# Mutations at the interface of a nanobody and an HNH domain-containing protein

Target, an HNH domain-containing protein (possibly one domain of it): MTDKELDHYNKQQYKKMLAKIKEDSGCVDCGISNHIILDFDHIRDKKYNVSRMIHDGFSWKAIKKEIEKCEVVCANCHRIRTHNRLAG

Starting binder, a 120-residue nanobody: QVQLVESGGGLVQAGGSLRLSCAASGSTSNILIMGWYRQAPGKQREVVATSRIGVGLQYADSVKGRFTISRDNDKNTVDLQMNNLKPEDTADYYCRAARRLAPGITKTYWGQGTQVTVSS

A model of the two together, with the target as the first chain:
């Protein structure tokens, strides 16, 4: 397996692993489980955007560490959380 | 693995009351959220009331003042007292438990549902 082929394989596996994490959690606020509309919302110390870390070539260990600062929310609840944070 | 067993559903006249109960068994450590959700025919499942460790109780606006959620962390149960029931409360009611398995890793479990029908 070439380095390029291994990189592509890893990125696909990490995408599947993130999807499963989102689906297993569901939205913390409303419980919806469709991973397509679920985001990682940072509740502390954001260093990276989790959705971009795979594309940027981060290891799974690094992605997992960033997820530890997050909880899973759907797009609607995430937008509501963001609005409430700005209103405060 | 967490198993959730719901009870207490049934048929009731408008203005009446029901109490739903949900018990979690199995691997029940670190259950952060327990709550009740409902789904009426042709509608999406919606939150009714939740209890989250460290945050407290939350209610949908449509049930505030009529429904009361209570949670027993020692028994891993969550109950929903439903008073002054209306026909629009008719739905399948589902218990949810969200368990923290590791930092940043949560697993949600659902009960099988219990039907509540409110007749006019």
């Amino acid at each position: 397996m070439t380095d390029k082929e291994l990189d592509h394989y890893n990125k696909q596996q990490y995408k599947k692993m993130l999807a499963k994490i989102k689906e297993d959690s569901g939205c913390v606020d409303c419980g919806i489980s469709n991973h397509i509309i679920l985001d990682f919302d940072h509740i502390r110390d954001k260093k990276y955007n989790v959705s971009r870390m795979i594309h940027d070539g981060f290891s799974w260990k690094a992605i997992k560490k960033e997820i530890e600062k997050c909880e899973v929310v759907c797009a609607n609840c995430h937008r509501i959380r963001t609005h409430n944070r700005l209103a405060g | 693995q967490v198993q959730l067993v719901e009870s207490g559903g049934g048929l009731v006249q408008a203005g009446g009351s029901l109490r739903l109960s949900c018990a979690a068994s199995g691997s029940t450590s670190n259950i952060l959220i327990m709550g009740w959700y409902r789904q009426a025919p042709g509608k999406q499942r919606e939150v009714v009331a939740t209890s989250r460790i460290g945050v407290g109780l939350q209610y949908a606006d449509s049930v505030k003042g009529r429904f009361t959620i209570s949670r027993d962390n020692d028994k891993n149960t969550v109950d929903l007292q439903m008073n002054n029931l209306k026909p629009e409360d008719t739905a399948d009611y589902y218990c949810r438990a969200a368990r923290r398995l590791a930092p940043g890793i949560t697993k949600t479990y659902w009960g099988q549902g219990t039907q509540v029908t409110v007749s006019s």

The site centred on the target's loop from Gly26 to Ser33. Around it lay helical residues, including Ile21, Asp24, Ser25, Glu68 and Arg81, and the strand residues Cys70 and Glu71. The nanobody met this surface mainly through CDR3, with further contacts from CDR1, CDR2 and the framework.

Nothing was measured in the laboratory: all structures were modelled, and each effect was judged by computation. Numbering is sequential along each chain, not by an antibody scheme. All mutations were in the binder, and each step was built on and compared with the running best, initially the starting design.

## CDR3 along the target's Asp24 and Ser25

In the first step, Pro103→Arg/Thr106→His/Thr108→Ser was predicted to be harmful. These CDR3 replacements preserved the backbone hydrogen bonds from position 106 to the target's Ser25 and from 108 to its Asp24. Arg103 rested against the target's Glu68, as proline had, but brought a positive charge near its Arg44. Repulsion there may have contributed.

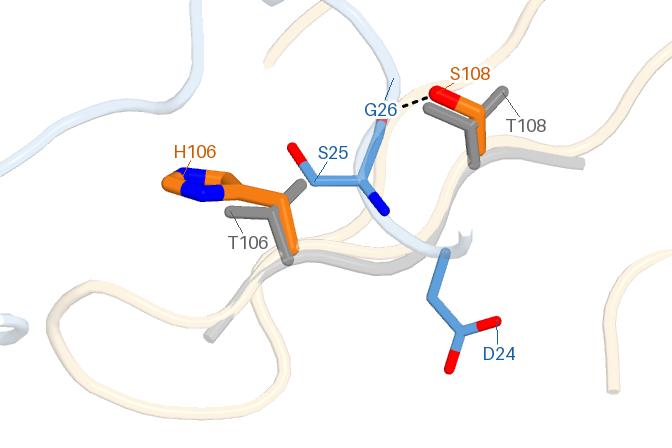
Thr106→His/Thr108→Ser beside the target's Asp24, Ser25 and Gly26, with old side chains gray, new ones orange and target residues blue. Here and below, any dashes link polar atoms that lie close in one sampled model; a bond that most other predictions lack is treated as absent in the text.

Computed binding went down sharply with Thr106→Asn/Thr108→Val. The variant could not be placed reliably on the target, so its contacts were unknown. Thr108 had also hydrogen-bonded to the backbone of the target's Ser25, and valine, though similar in shape, has no hydroxyl to offer that polar surface.

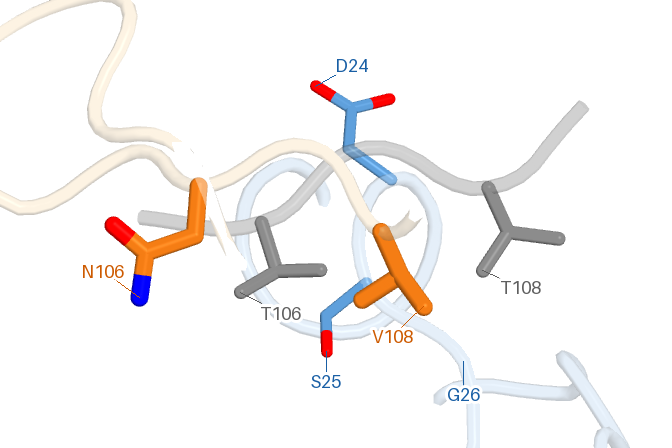
Thr106→Asn/Thr108→Val near the target's Asp24, Ser25 and Gly26.

## The arginines and CDR3 around the target's loop

Arg52→Gln/Arg96→Leu/Thr108→Glu was predicted to be very harmful, and the binding position became uncertain. Arg52, in CDR2, had formed a salt bridge with the target's Glu71, despite lying near its Arg81. Arg96, in CDR3, had hydrogen-bonded to the backbone of the target's Cys27 and Val28. Glutamine cannot form that bridge, leucine has no side-chain donor, and Glu108 would put an acid near the target's Asp24.

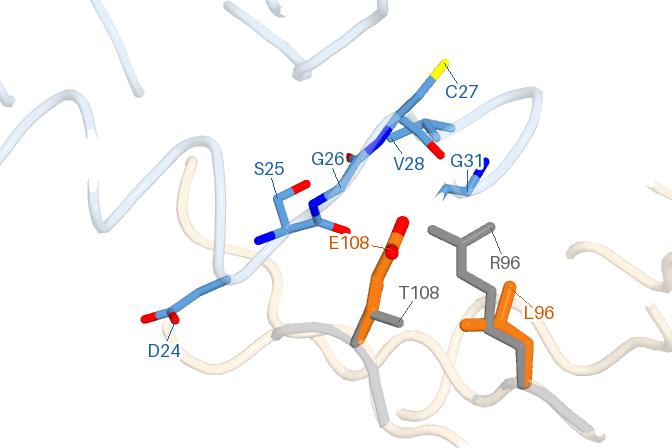
Arg96→Leu/Thr108→Glu laid onto the earlier pose, with the target's Asp24 to Val28 and Gly31.

With Arg52→Lys/Arg96→Ile, computed binding again fell steeply, and no dependable complex emerged. Lysine retained the charge that had paired with the target's Glu71, but isoleucine could not supply the hydrogen bonds to the loop backbone. Either that loss or lysine's shorter reach could have been responsible.

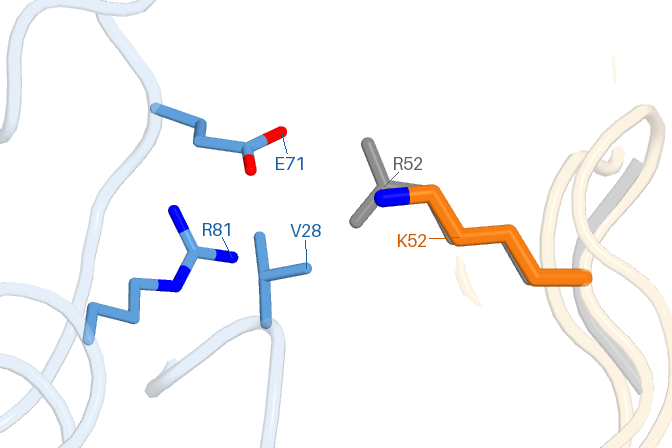
Arg52→Lys laid onto the earlier pose, near the target's Val28, Glu71 and Arg81.

Thr106→Gln/Lys107→Ile lowered computed binding. Gln106 added hydrogen bonds to the target's Ser25, but Ile107 only grazed its Asp24 and Ser25, where lysine had lain along Asp24 and formed a salt bridge. The lost charge pair may have outweighed the new bonds.

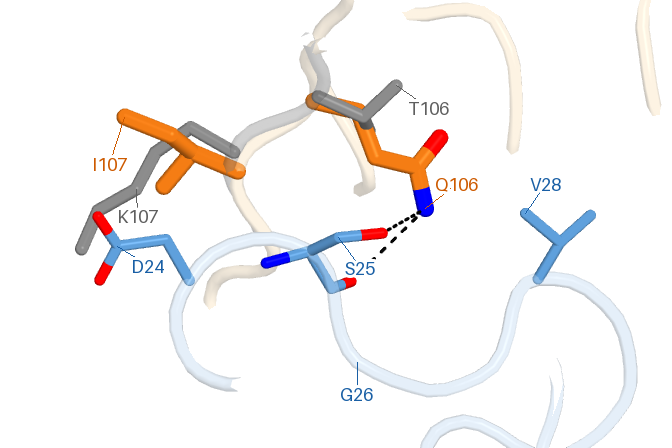
Thr106→Gln/Lys107→Ile with the target's Asp24, Ser25, Gly26 and Val28.

A large drop in computed binding followed Gly104→Leu/Ile105→Glu/Thr108→Val, for which the modelled placement was unreliable. Gly104 had skimmed the target's Ile67, Glu68 and Cys70, while Ile105 had made a hydrophobic contact with its Ile21. Leucine may have crowded the first spot, and a carboxylate is a poor partner for the second.

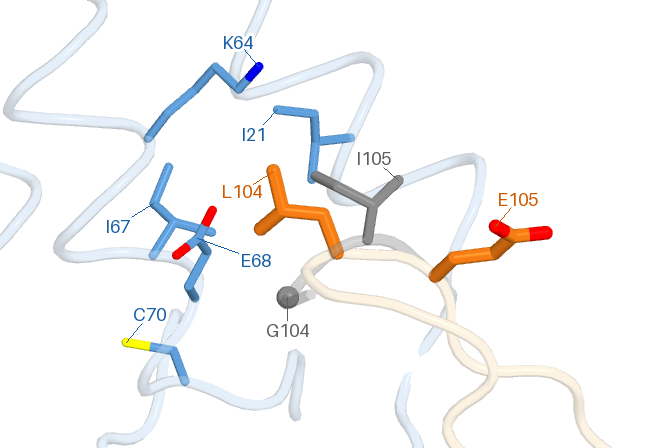
Gly104→Leu/Ile105→Glu near the target's Ile21, Ile67, Glu68 and Cys70.

The pair Arg52→Glu/Lys107→Met was predicted to be strongly harmful, leaving no well-defined binding mode. It removed the positive partners of both Glu71 and Asp24 on the target. Glu52 would also face a like charge in Glu71, which the nearby Arg81 apparently did not make up for.

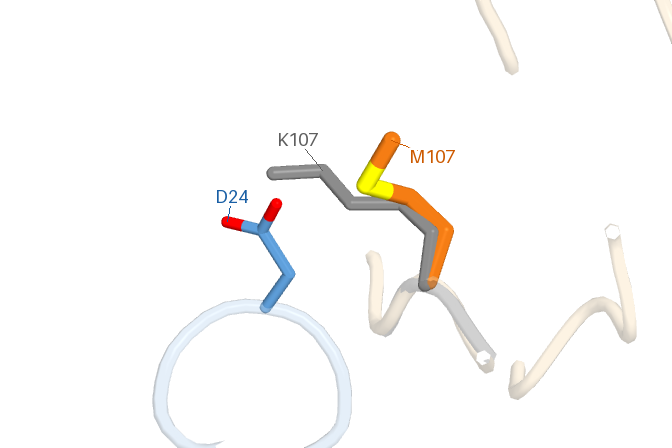
Lys107→Met laid onto the earlier pose, beside the target's Asp24.

Computed binding went up with Gln58→Arg/Thr108→Gln, and this variant became the running best. Gln108 kept the backbone bond to the target's Asp24. In place of threonine's bond to Ser25, its longer side chain lay against Ser25 and Gly31 and hydrogen-bonded to the Gly31 backbone. The binder's Lys107 lost some contact with Asp24 but kept its salt bridge. Position 58, in CDR2, had no persistent target contact before or after, making Gln108 the likelier contributor, although it was not tested alone.

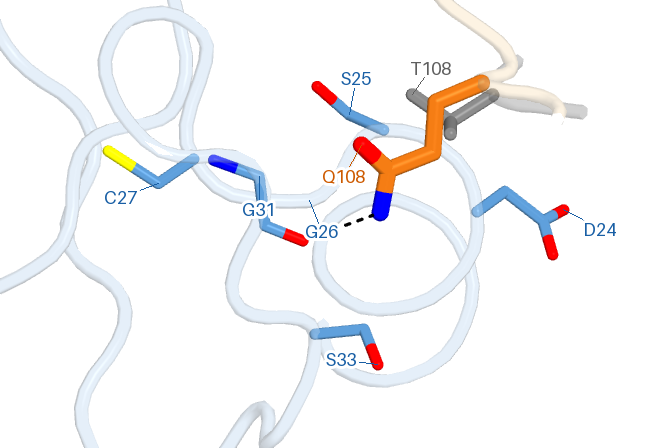
Thr108→Gln among the target's Asp24, Ser25, Gly31 and Ser33.

Arg96→His/Thr106→His sent computed binding far down, and the complex could not be modelled with confidence. In the running best, Arg96 had both bonded to the backbone of the target's Cys27 and Val28 and leaned on its Gly31. Histidine was probably too short to do the same. His106 had retained the Ser25 contacts in the first step, so suspicion fell mainly on position 96.

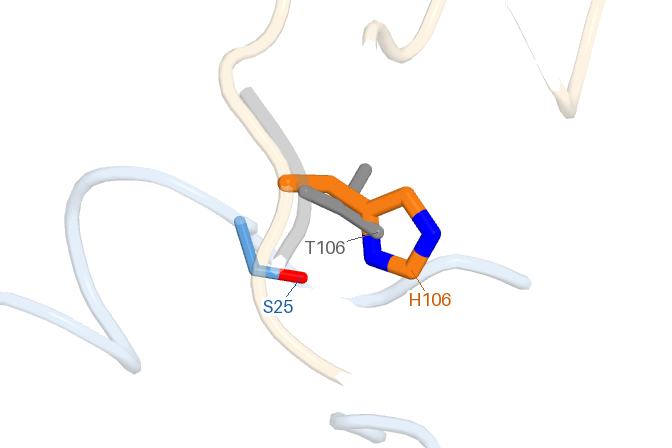
Thr106→His beside the target's Ser25.

## Contacts with the target's strand and flanking helices

Arg52→His/Ile105→Phe was predicted to be harmful. His52 touched and hydrogen-bonded to the target's Glu71, without a salt bridge, while Phe105 left its Ile21 and merely brushed Ser25. The binder appeared to shift: its Ile33 and Tyr37 gained contacts with the target's Val28 and Asp29, respectively, but Thr106 lost its hold on Ser25 and Arg96 its contact with Gly31. The aromatic ring may have fitted poorly where isoleucine had sat.

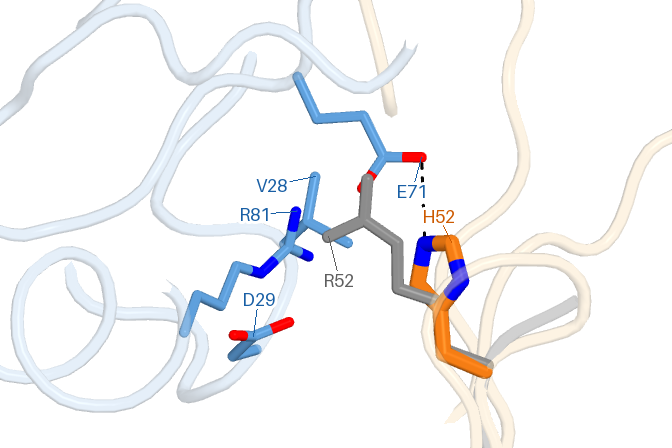
Arg52→His with the target's Val28, Asp29, Glu71 and Arg81, the old binder laid onto the new pose.

Arg58→His/Pro103→Lys/Thr106→Ala was predicted to be harmless but no improvement, and was not carried forward. His58 stayed clear of the target, Lys103 still met its Glu68, and the binder's Lys107 regained close contact with Asp24. Ala106 kept both the backbone bond and the packing with the target's Ser25, suggesting that threonine's hydroxyl was dispensable. A positive charge at 103 was also tolerable in this combination.

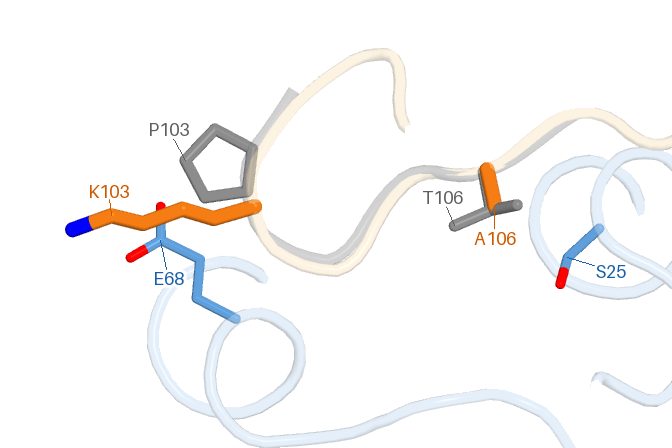
Pro103→Lys/Thr106→Ala near the target's Glu68 and Ser25.

For Ile105→Asn/Lys107→Ser, computed binding went down heavily. Asn105 lost the target's Ile21 and found no other lasting partner, and Ser107 made only glancing contact with its Asp24 and Ser25. Two small polar residues had thus displaced a hydrophobic contact and a salt bridge. Closer packing of the binder's Ile33 against the target's Val28 did not compensate.

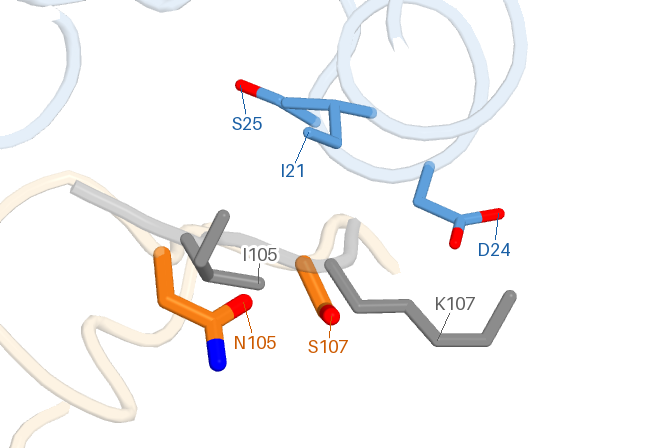
Ile105→Asn/Lys107→Ser with the target's Ile21, Asp24 and Ser25.

Gly104→Asn/Thr106→Gln was predicted to be very harmful. Both residues added hydrogen bonds, Asn104 to the backbone of the target's Glu68 and Gln106 to its Ser25. However, the binder's Ile105 lost contact with Ile21, and Arg96 lost its bond to the Val28 backbone. A side chain at 104 may have displaced CDR3, costing more than the added bonds returned.

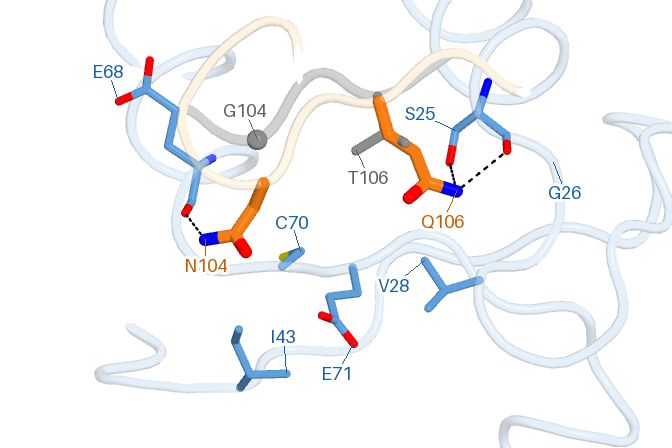
Gly104→Asn/Thr106→Gln near the target's Ser25, Glu68, Cys70 and Glu71.

## The target's loop and its surroundings

Computed binding dropped steeply with Arg52→Leu/Arg96→Leu, and no trustworthy arrangement of the two chains was found. Leucine could neither pair with the target's Glu71 nor donate side-chain hydrogen bonds to the backbone of its Cys27 and Val28. Hydrophobic bulk seemed a poor substitute for these polar interactions.

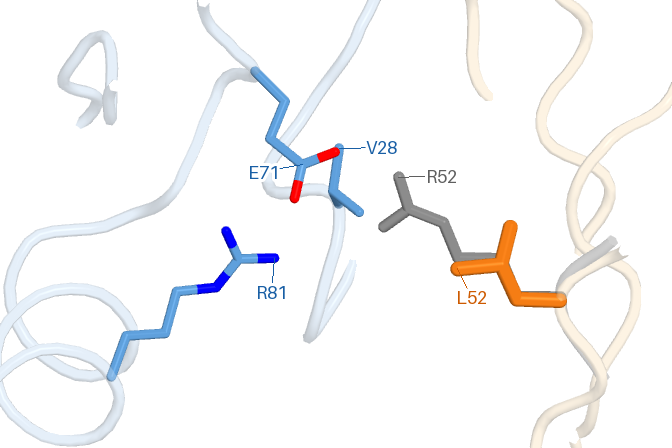
Arg52→Leu laid onto the earlier pose, near the target's Val28, Glu71 and Arg81.

Gly104→Asp/Gln108→Glu was likewise predicted to do great harm, with the binder's placement left in doubt. In the earlier pose, these acids would lie near the target's Glu68 and Asp24. Glutamate also lacks the amide donor with which Gln108 had presumably bonded to the Gly31 backbone.

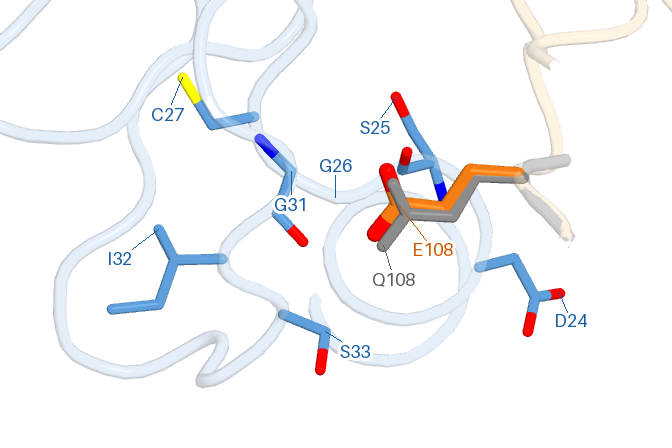
Gln108→Glu laid onto the earlier pose, with the target's Asp24, Ser25 and Gly31.

Ile33→Val/Ala98→Leu was predicted to be helpful and joined the running best. Ile33, in CDR1, had by then only a marginal contact with the target's Val28, and valine had none that persisted. Leu98, in CDR3, settled against Val28, which alanine had not reached. Meanwhile, the binder's Thr106 exchanged packing for a further hydrogen bond with Ser25. Better hydrophobic cover of Val28 plausibly explained the gain, though the two mutations were not separated.

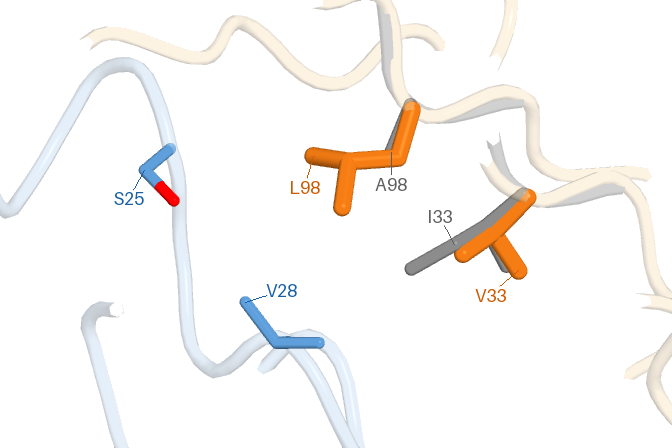
Ile33→Val/Ala98→Leu near the target's Ser25 and Val28.

## The CDR3 tip and CDR2

With Pro103→Leu/Gly104→Val, computed binding went far down. Leu103 maintained contact with the target's Glu68, Val104 pressed against its Lys64, Ile67 and Glu68, and Leu98 gained contact with Ser25. Yet the binder's Ile105 came away from Ile21, as it had with Asn104. This repetition suggested that filling the space at 104 pushed the neighbouring isoleucine out of place.

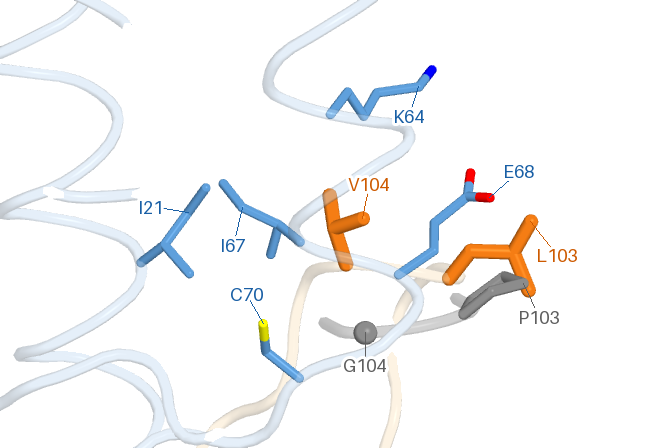
Pro103→Leu/Gly104→Val with the target's Ile21, Lys64, Ile67 and Glu68.

Ile53→Thr/Ala102→Ser/Thr106→His raised computed binding, and all three mutations were carried forward. Positions 53, in CDR2, and 102 had no consistent target contact before or after. His106 kept the backbone bond to the target's Ser25 and traded threonine's extra hydrogen bond for packing. The contacts did not clearly explain the gain, and His106 had also appeared in two variants with lower computed binding.

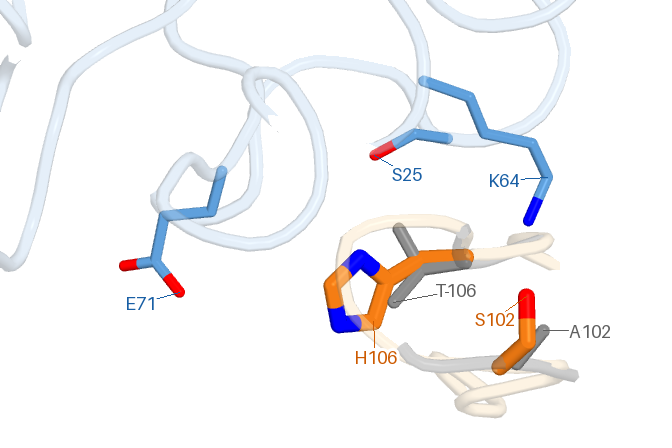
Ala102→Ser/Thr106→His with the target's Ser25, Lys64 and Glu71.

Arg52→Thr/Ser102→Phe was predicted to be severely harmful. Neither new residue engaged the target in a sustained way, and the only contacts that changed were those of position 52. Loss of the salt bridge to the target's Glu71 was the simplest explanation, although an effect of Phe102 on CDR3 shape remained possible.

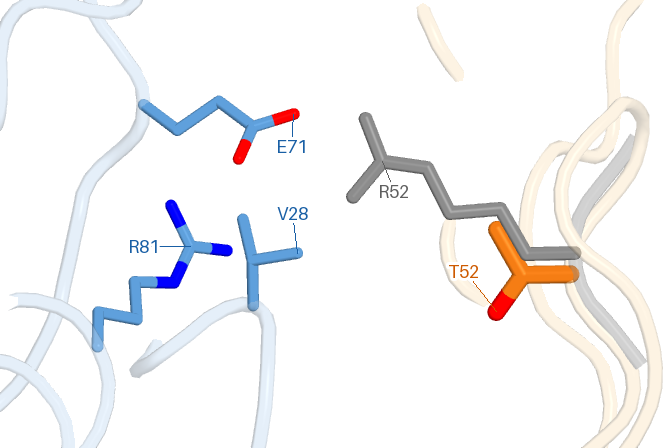
Arg52→Thr near the target's Val28, Glu71 and Arg81.

## The overall best design

The best design carried Ile33→Val/Ile53→Thr/Gln58→Arg/Ala98→Leu/Ala102→Ser/Thr106→His/Thr108→Gln. Its computed binding was far above that of the starting design, and its interface was modelled with confidence.

Its sequence was: QVQLVESGGGLVQAGGSLRLSCAASGSTSNILVMGWYRQAPGKQREVVATSRTGVGLRYADSVKGRFTISRDNDKNTVDLQMNNLKPEDTADYYCRALRRLSPGIHKQYWGQGTQVTVSS

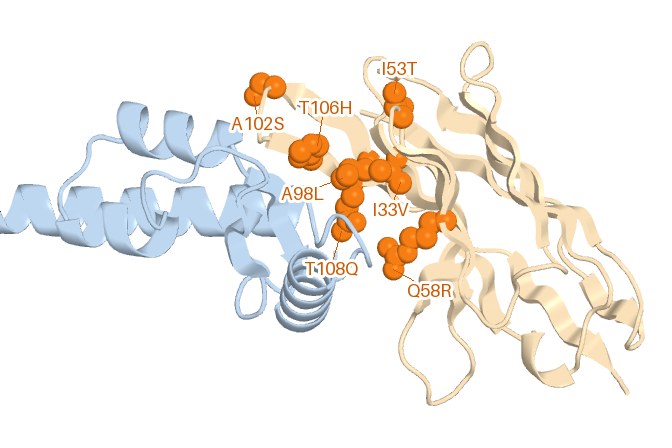
The whole complex, with the target pale blue, the binder pale orange and side chains that differ from the start as orange spheres.

## What the target wants from a binder

Because mutations always came in groups, preferences at single positions were inferred. The predictions favored three long, positive side chains on the binder: Arg52 for the target's Glu71, Lys107 for its Asp24, and Arg96 for the backbone of its Cys27 and Val28. Every variant that replaced one of them had lower computed binding.

They also favored aliphatic partners for the target's hydrophobic residues, Ile105 for Ile21 and Leu98 for Val28, and a neutral glutamine at 108 that could reach the Gly31 backbone. The binder's positions 106 and 108 made backbone bonds to Ser25 and Asp24, with 106 accepting side chains as different as alanine and histidine. The framework residues Tyr37 and Val47 covered the target's Cys30, and Trp110 its Gly31, but these were never varied.

The predictions argued against replacing Gly104, against polar or aromatic residues at 105, and against acids at 52, 104 or 108, beside the target's own carboxylates. Extra hydrogen bonds or packing brought no predicted benefit in variants that gave up the Ile21 contact or a salt bridge.